Scientist: The target is a transcription initiation protein from Microbacteriaceae: MTHYLISFPSEAMVLSEEDFAIVVDTSHDVVREMRDAGVLVFAGGIDEGTPPVRVGADNAVSTGTYPQTVGLTGGFTVIDVATREEAVQWAARVAAGCRCTQELRAFHPDDLSRP

The starting binder is: SLLKFLASQFLKSMQKRFNKIVEKYIEKGGSEEDLEKFIKIHKEFVADFKKSQKKMGSKEELLDFIKKALALFDEYEKVLD

Structure prediction before any mutation:
């Protein structure tokens, strides 16, 4: 069993207003399907209205991001599945539900991240 | 939530579409009076949307705003296009 990250940046979601009305339903449907199948760990979008901060070990807080993550926005879904093939199939369902191509990344297995 | 994320994406898409309509209308030398009227209407709708976005608790609320936006864009296109 491996956690996979399914994601897209905000700029990748290009929809007409009519398509947005459809995607409101179909995106929630695919998240519900993942939940009902028992593979959903988390689904959510970055709240762009809350600017990112960097937090140091001494609780120092400064504005901004690392240069490499200035564009880290969008939708994120974490699933737990047995095979990469299964993860690809779920990513394709998410891409259909959101009408937006998804990026797929695998996490290294870590027993500490499991309930 | 996914709902609030979709609301934010919709707002961005709507603003981009409106800006394109305005740009095309200016390029063809359209009436300044009509343009000012529809800019005001659109700004008021966006303000209402942003106010509700913080309290948006159901997909029905977002679908209602999308339906209203579609009606507004139909009206923009009748006059400005």
């Amino acid at each position: 069993m491996t956690h996979y990250l399914i994601s897209f940046p905000s700029e990748a979601m290009v929809l007409s207003e009519e398509d947005f009305a459809i995607v409101v339903d179909t995106s929630h449907d695919v998240v519900r399907e993942m939940r009902d199948a028992g593979v959903l760990v988390f689904a959510g979008g970055i709240d762009e209205g809350t600017p990112p901060v960097r937090v140091g070990a001494d609780n120092a807080v400064s504005t901004g991001t690392y240069p490499q993550t200035v564009g880290l926005t969008g939708g994120f879904t974490v699933i737990d599945v047995a095979t990469r093939e299964e993860a690809v199939q779920w990513a394709a369902r998410v891409a259909a539900g959101c009408r937006c191509t998804q990026e797929l990344r695998a996490f290294h297995p870590d027993d500490l991240s499991r309930p | 939530s996914l709902l609030k994320f979709l609301a934010s994406q919709f707002l961005k898409s709507m603003q981009k579409r409106f800006n394109k309509i305005v740009e095309k209308y200016i390029e063809k030398g359209g009436s300044e009076e009509d343009l000012e009227k529809f800019i005001k209407i659109h700004k008021e709708f966006v303000a209402d949307f942003k106010k509700s976005q913080k309290k948006m608790g159901s997909k029905e609320e977002l679908l209602d705003f999308i339906k209203k936006a579609l009606a507004l864009f139909d009206e923009y296109e009748k006059v400005l296009d």

Colleague: All structures and outcomes here are computed predictions, untested by experiment.

Scientist: Is the binder mutant with Ser13 to Leu and Leu70 to Met predicted to strengthen or weaken binding?

Colleague: Neither; predicted binding stays about the same, so the start remains the running best. In the binder's first helix, Ser13 hydrogen-bonds to the target's Leu15 backbone and touches its Phe20. Leucine, lacking a hydroxyl, rests against target Glu17 instead. In the third helix, Met70 keeps leucine's contacts with target Glu17 and Glu18.

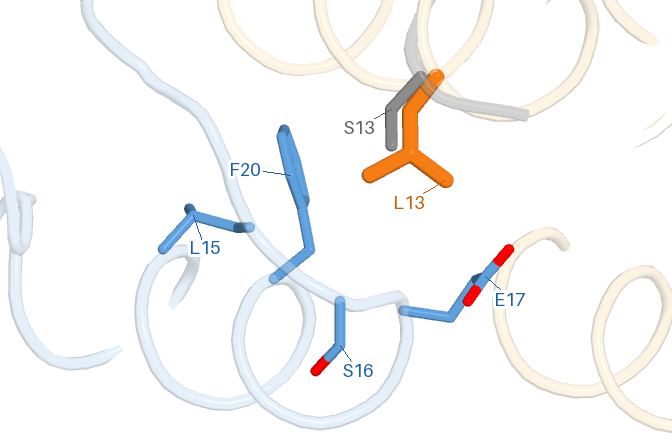
Binder Ser13 to Leu, with the old side chain gray, the new one orange, and target Leu15, Ser16, Glu17 and Phe20 blue. Throughout, dashed lines are the polar contacts of just the one model drawn; the description keeps to bonds found in a majority of the models.

Scientist: Does binding get worse or better with Gln9 to Arg and Lys67 to Arg?

Colleague: Most likely neither, by the prediction. On the first helix, Arg9 keeps glutamine's hydrogen bond to the target's Ser10 backbone. It gives up the bond to that serine's side chain and the contact with target Met13, but gains a salt bridge to target Glu48. Binder position 67 makes no lasting contact either way.

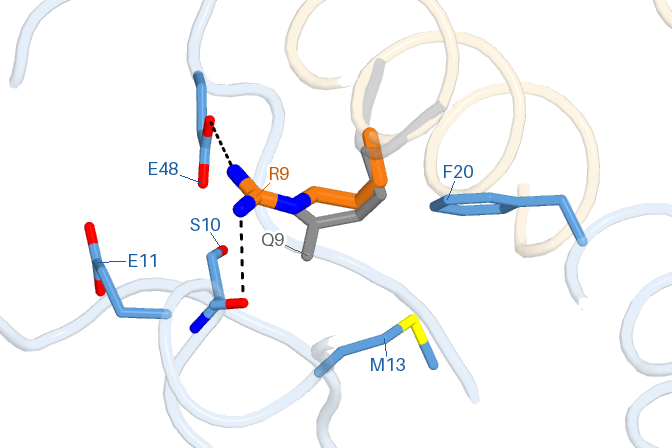
Binder Gln9 to Arg, with target Ser10, Met13, Phe20 and Glu48.

Scientist: With Ile66 to Met, would you call the result a stronger or weaker binder?

Colleague: Weaker, as modelled. Both side chains reach from the third helix to target Phe20 and Ala21, but binder Leu70 loses touch with target Glu18. The longer methionine may fit this space less comfortably.

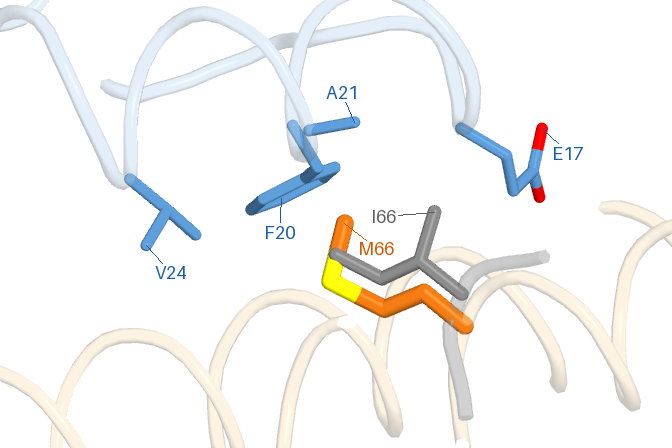
Binder Ile66 to Met, with target Glu17, Phe20, Ala21 and Val24.

Scientist: Are Ile26 to Glu and Ser52 to Lys predicted to strengthen or weaken binding?

Colleague: Neither; predicted binding holds about level. These positions, on the binder's first and second helices, have no stable contact with the target before or after, which may be why they tolerate charges.

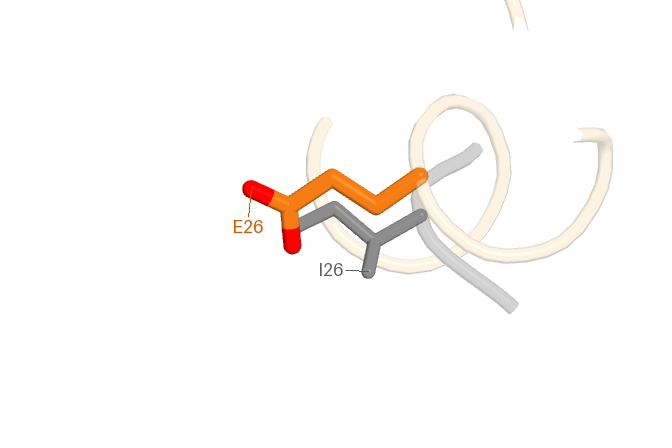
Binder Ile26 to Glu, with no target residue near enough to draw.

Scientist: Is binding worse or better with Ser13 to Ala and Arg17 to Ser?

Colleague: The prediction suggests neither. Ala13 loses the bond to the target's Leu15 backbone but still touches its Phe20. A helical turn along, Ser17 replaces arginine's packing and salt bridge with target Glu17 by a hydrogen bond. Small residues seem acceptable here, though the start stays the running best.

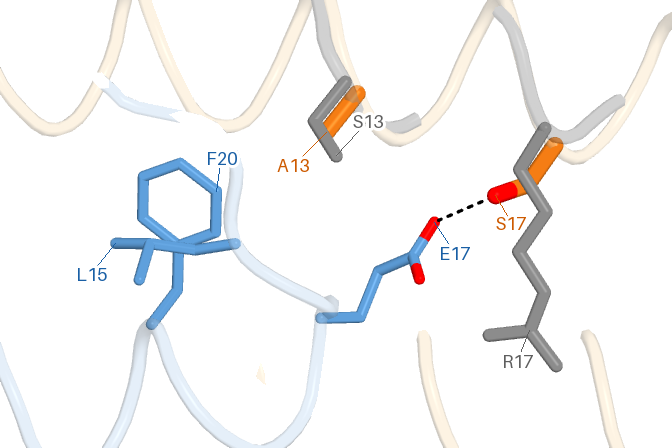
Binder Ser13 to Ala and Arg17 to Ser, with target Leu15, Glu17 and Phe20.

Scientist: Would Leu6 to Arg make a stronger or weaker binder?

Colleague: Far weaker, as predicted. Leu6, on the first helix, nestles against target Met13 and Val24. With arginine, the binder cannot be placed reliably, plausibly because a long, charged side chain is costly to bury in that hydrophobic patch.

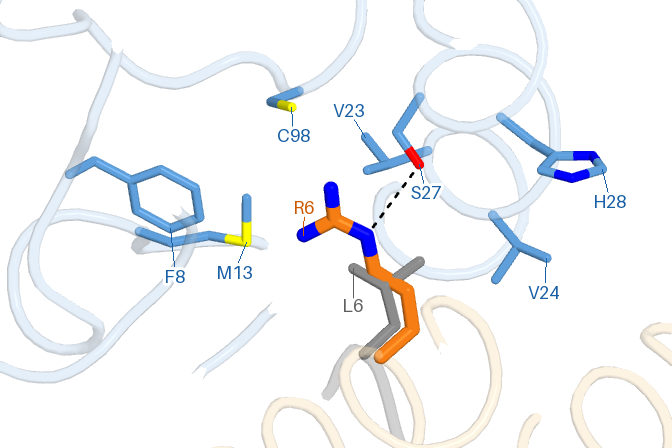
Binder Leu6 to Arg, with target Phe8, Met13, Val23 and Val24.

Scientist: Is Lys59 to Gln predicted to strengthen or weaken binding?

Colleague: Predicted to strengthen it, and this mutant becomes the running best. Lys59, on the third helix, touches target Val24 and forms a salt bridge with target Asp25. Glutamine lies against the target's Val24 and His28 and hydrogen-bonds to its Asp25 and Arg32. An amide both donates and accepts hydrogen bonds, which probably suits neighbouring opposite charges. Binder Ser13 and the backbone of binder Met14 also gain bonds to target Glu17.

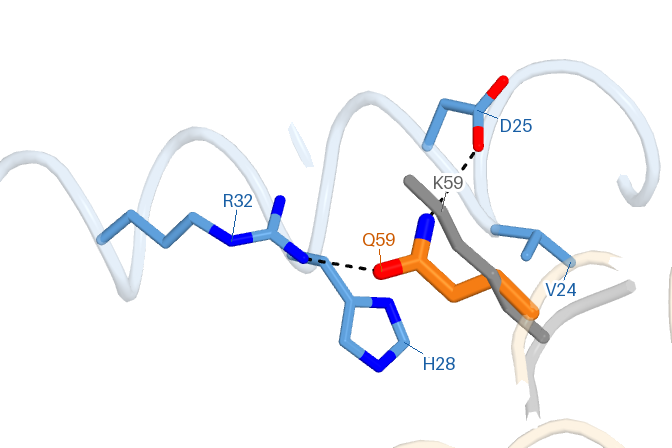
Binder Lys59 to Gln, with target Val24, Asp25, His28 and Arg32.

Scientist: With Gln59 carried forward, does Leu6 to Ala make binding worse or better?

Colleague: Much worse, the prediction says. No dependable bound arrangement emerges. Alanine is uncharged but presumably too short to fill leucine's place against target Met13 and Val24. Taken with arginine, this suggests the site needs both nonpolar character and adequate size.

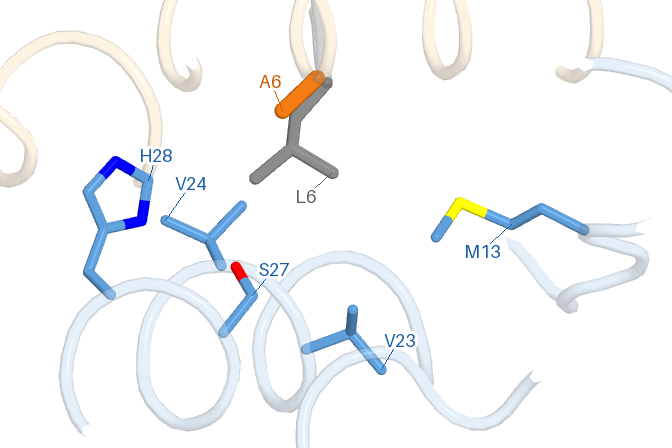
Binder Leu6 to Ala, with target Met13, Val23, Val24, Ser27 and His28.

Scientist: Would you expect a stronger or weaker binder from Lys12 to Met?

Colleague: I would expect a weaker one. Lys12, on the first helix, forms a salt bridge with target Glu48, whereas methionine finds no steady partner. The binder's Met14 backbone also loses its bond to target Glu17. Since both side chains are long and flexible, the charge is probably what matters.

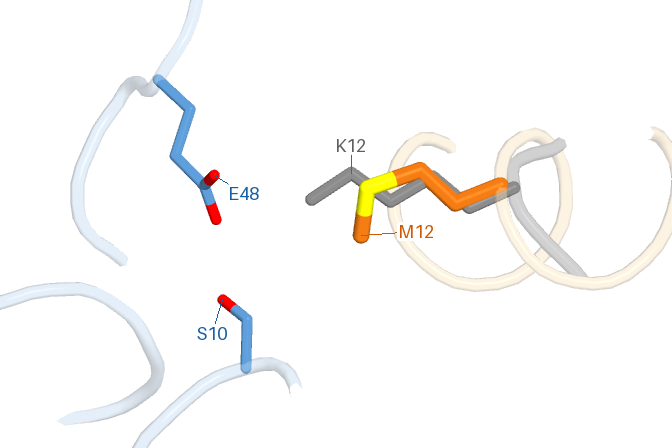
Binder Lys12 to Met, with target Ser10 and Glu48.

Scientist: Are Phe5 to Gln and Ser13 to Trp predicted to strengthen or weaken binding?

Colleague: Predicted to weaken it greatly, leaving the binder's placement uncertain. In the running best, Phe5 on the first helix covers target Phe8, Gly45 and Gly74, where glycines let a flat ring approach the backbone. Ser13 bonds to target Leu15 and Glu17. Losing the ring or crowding the serine's site could be responsible; this mutant cannot separate them.

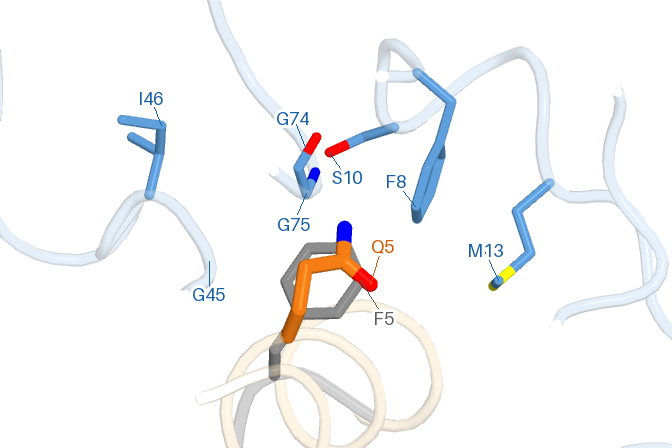
Binder Phe5 to Gln, with target Phe8, Gly45, Gly74 and Gly75.

Scientist: Does binding get worse or better with Ser13 to Tyr alone?

Colleague: Worse, as computed. Tyrosine leans on target Glu17 and Phe20 but loses serine's hydrogen bonds to the target's Leu15 backbone and Glu17. Binder Phe10, Met14 and Leu70 lose contacts too, so the ring may be too bulky here.

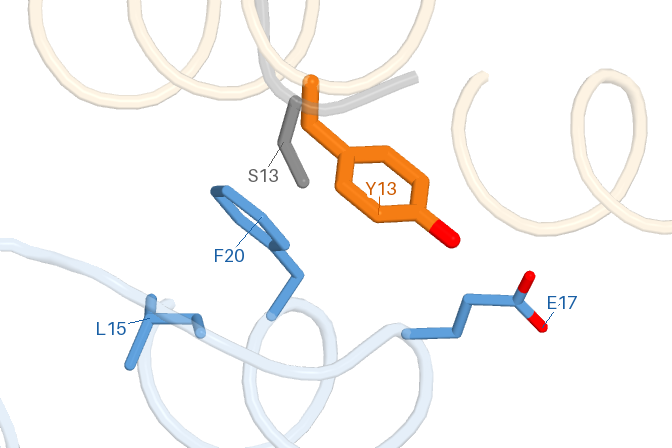
Binder Ser13 to Tyr, with target Leu15, Glu17 and Phe20.

Scientist: Would Arg17 to Leu give a stronger or weaker binder?

Colleague: Weaker, in the prediction. Arginine's salt bridge to target Glu17 disappears, and leucine only grazes that residue. Binder Ser13 and Met14 also lose hydrogen bonds. Since serine is tolerated here alongside Ala13, this acidic spot may want a polar partner without strictly needing a charge.

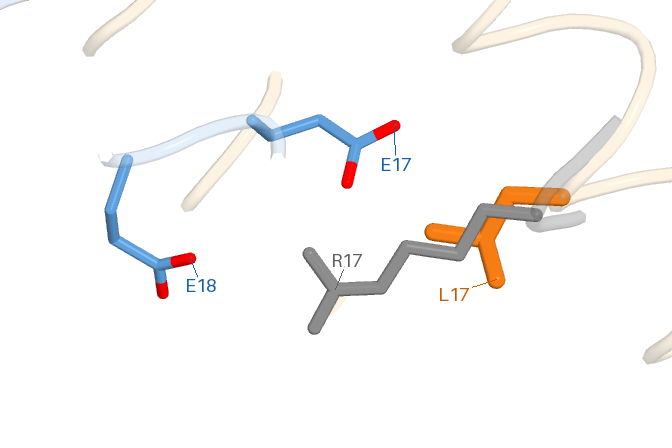
Binder Arg17 to Leu, with target Glu17 and Glu18.

Scientist: Is Gln9 to Asn predicted to strengthen or weaken binding?

Colleague: Predicted to weaken it. Asparagine still bonds to the target's Ser10 backbone and touches its Phe20, but no longer packs against its Ser10 and Met13. Glutamine's extra methylene seems to let it fill the site while making the bond.

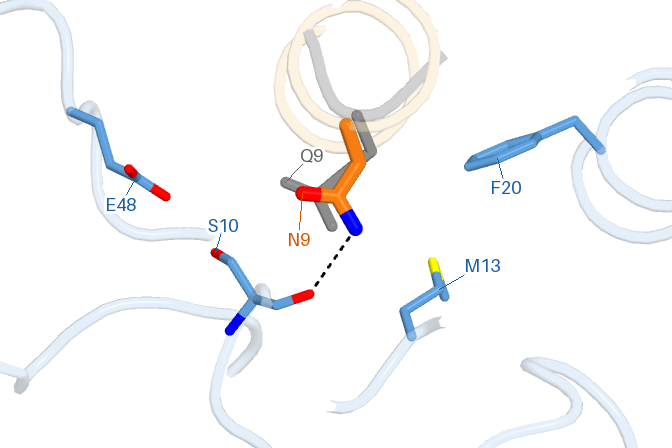
Binder Gln9 to Asn, with target Ser10, Met13, Phe20 and Glu48.

Scientist: Is binding worse or better with Gln15 to Lys and Leu63 to Lys?

Colleague: Most likely neither, as modelled, so they are not kept. On the third helix, Leu63 meets target Ala21 and Val24. Lysine keeps the valine contact and trades the alanine for a salt bridge with target Asp25, perhaps an even exchange. Binder position 15 has no steady contact in either form.

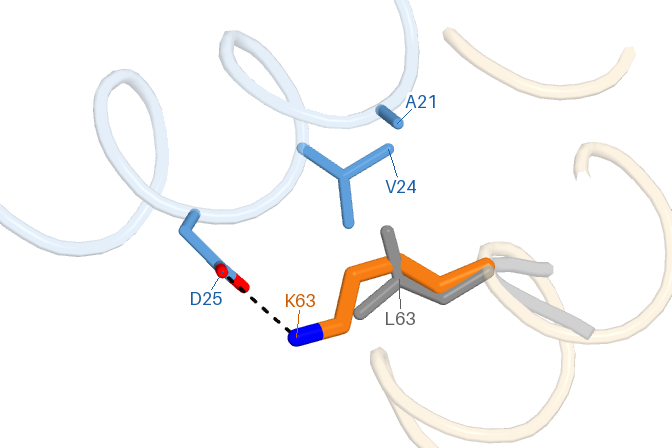
Binder Leu63 to Lys, with target Ala21, Val24 and Asp25.

Scientist: With Leu3 to Tyr and Phe10 to Trp, would you call the binder stronger or weaker?

Colleague: Much weaker, by the prediction. On the first helix, Tyr3 adds target Val24 to leucine's contact with target His28, while Trp10 meets target Glu17 and Phe20 as phenylalanine does. But binder Ser13 and Met14 lose their bonds to target Glu17, and binder Gln59 its bond to target Arg32. Extra bulk may shift the fit, though neither mutation can be blamed alone.

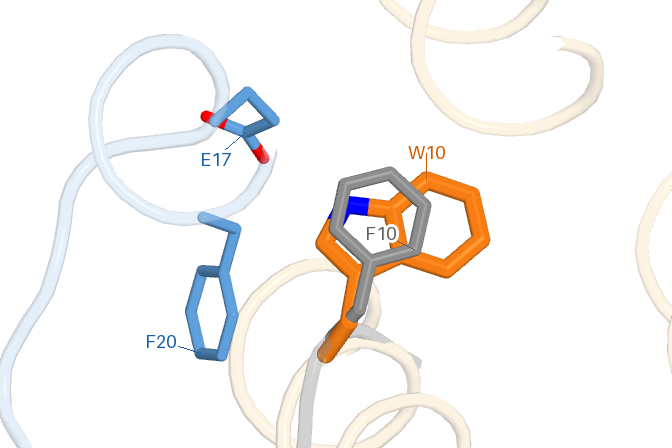
Binder Phe10 to Trp, with target Glu17 and Phe20.

Scientist: Is Ile66 to His predicted to strengthen or weaken binding?

Colleague: Predicted to weaken it sharply. Histidine retains the contacts with target Phe20 and Ala21 and adds a hydrogen bond to the target's Glu17 backbone. Binder Leu6 and Leu62 gain contacts, but Gln9, Phe10 and Ser13 lose some. A larger, polar ring probably disturbs the surrounding fit by more than the new bond repays.

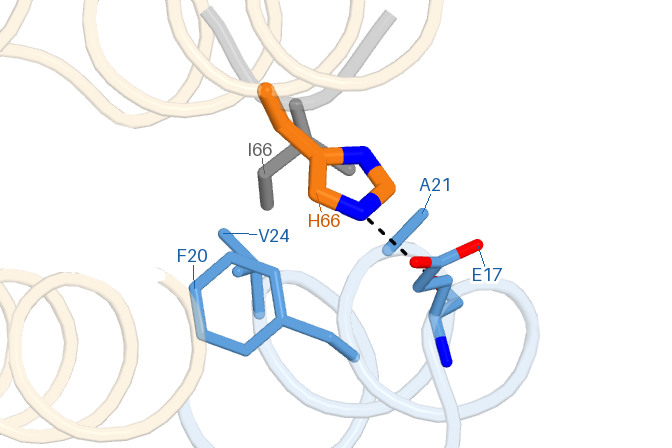
Binder Ile66 to His, with target Glu17, Phe20, Ala21 and Val24.

Scientist: Does binding get worse or better with Ile66 to Val?

Colleague: Better, as predicted, making this the running best. Valine keeps isoleucine's contacts with target Phe20 and Ala21, while binder Met14 and Phe73 now settle against target Glu17. Given the methionine and histidine results, a compact nonpolar side chain seems to let the surfaces sit closer.

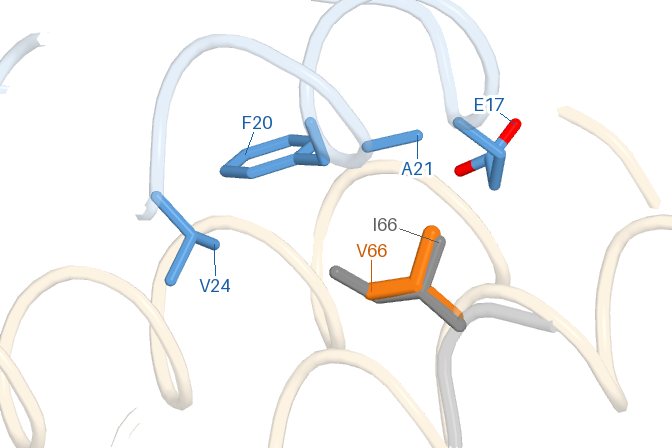
Binder Ile66 to Val, with target Glu17, Phe20, Ala21 and Val24.

Scientist: With Gln59 and Val66 in place, would Gln9 to Arg alone give a stronger or weaker binder?

Colleague: Far weaker, as computed. Arginine keeps the bond to the target's Ser10 backbone but loses its Met13. Binder Val66 also leaves target Phe20, and binder Met14 and Phe73 stop packing against target Glu17. Unlike in the earlier, neutral mutant with Arg67, no salt bridge to target Glu48 forms, so arginine's effect apparently depends on the surrounding sequence.

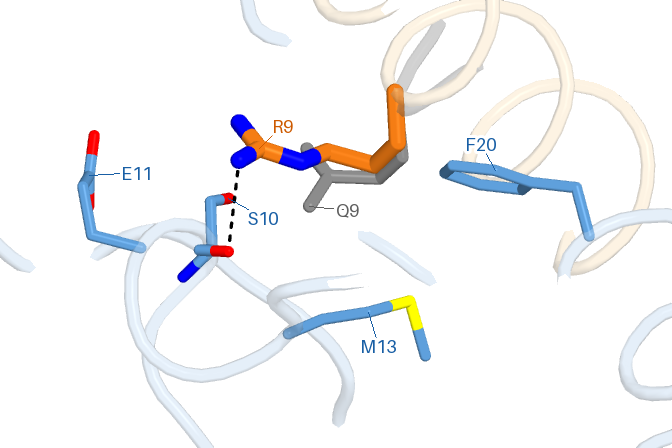
Binder Gln9 to Arg, with target Ser10, Glu11, Met13 and Phe20.

Scientist: Are Gly57 to Lys and Ser58 to Thr predicted to strengthen or weaken binding?

Colleague: Predicted to strengthen it, and both join the running best. They lie in the loop before the binder's third helix, without steady target contact before or after. The contacts do not explain the gain, and neither mutation can be credited separately.

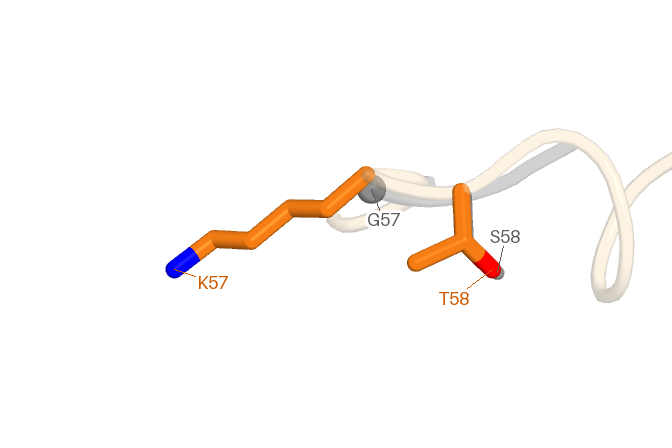
Binder Gly57 to Lys and Ser58 to Thr, with no target residue near enough to draw.

Scientist: Which design is best overall?

Colleague: The one combining Gly57 to Lys, Ser58 to Thr, Lys59 to Gln and Ile66 to Val. It is predicted to bind far better than the start, with a confidently modelled interface.

Its sequence is: SLLKFLASQFLKSMQKRFNKIVEKYIEKGGSEEDLEKFIKIHKEFVADFKKSQKKMKTQEELLDFVKKALALFDEYEKVLD

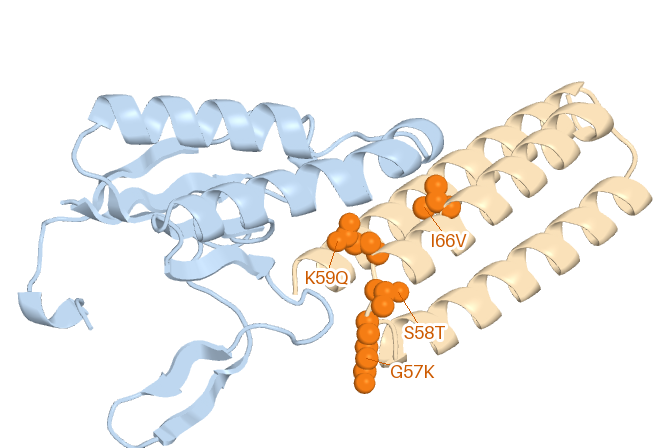
The whole final complex, with the target pale blue, the binder pale orange and the side chains that differ from the start as orange spheres.

Scientist: What does this target want from a binder?

Colleague: The predictions favor closely fitted nonpolar side chains, bordered by polar ones. On the binder's first helix, that means Leu6 against target Met13 and probably Phe5 over target Phe8, Gly45 and Gly74 and Phe10 against target Phe20, although neither ring is changed alone. Gln9 supplies an amide long enough both to pack and to bond to the target's Ser10 backbone. Lys12 offers a positive charge to target Glu48, while a small Ser13 and a polar residue at binder position 17 suit the area around target Glu17.

On the third helix, they favor compact Val66 against target Phe20 and Ala21, and Gln59 bridging target Asp25 and Arg32, with Lys57 and Thr58 together in the preceding loop.

They argue against a charged or tiny residue at binder position 6, asparagine or arginine at 9, nonpolar replacements at 12 and 17, aromatic bulk at 13, enlarging 3 and 10 together, and longer or bulkier side chains at 66.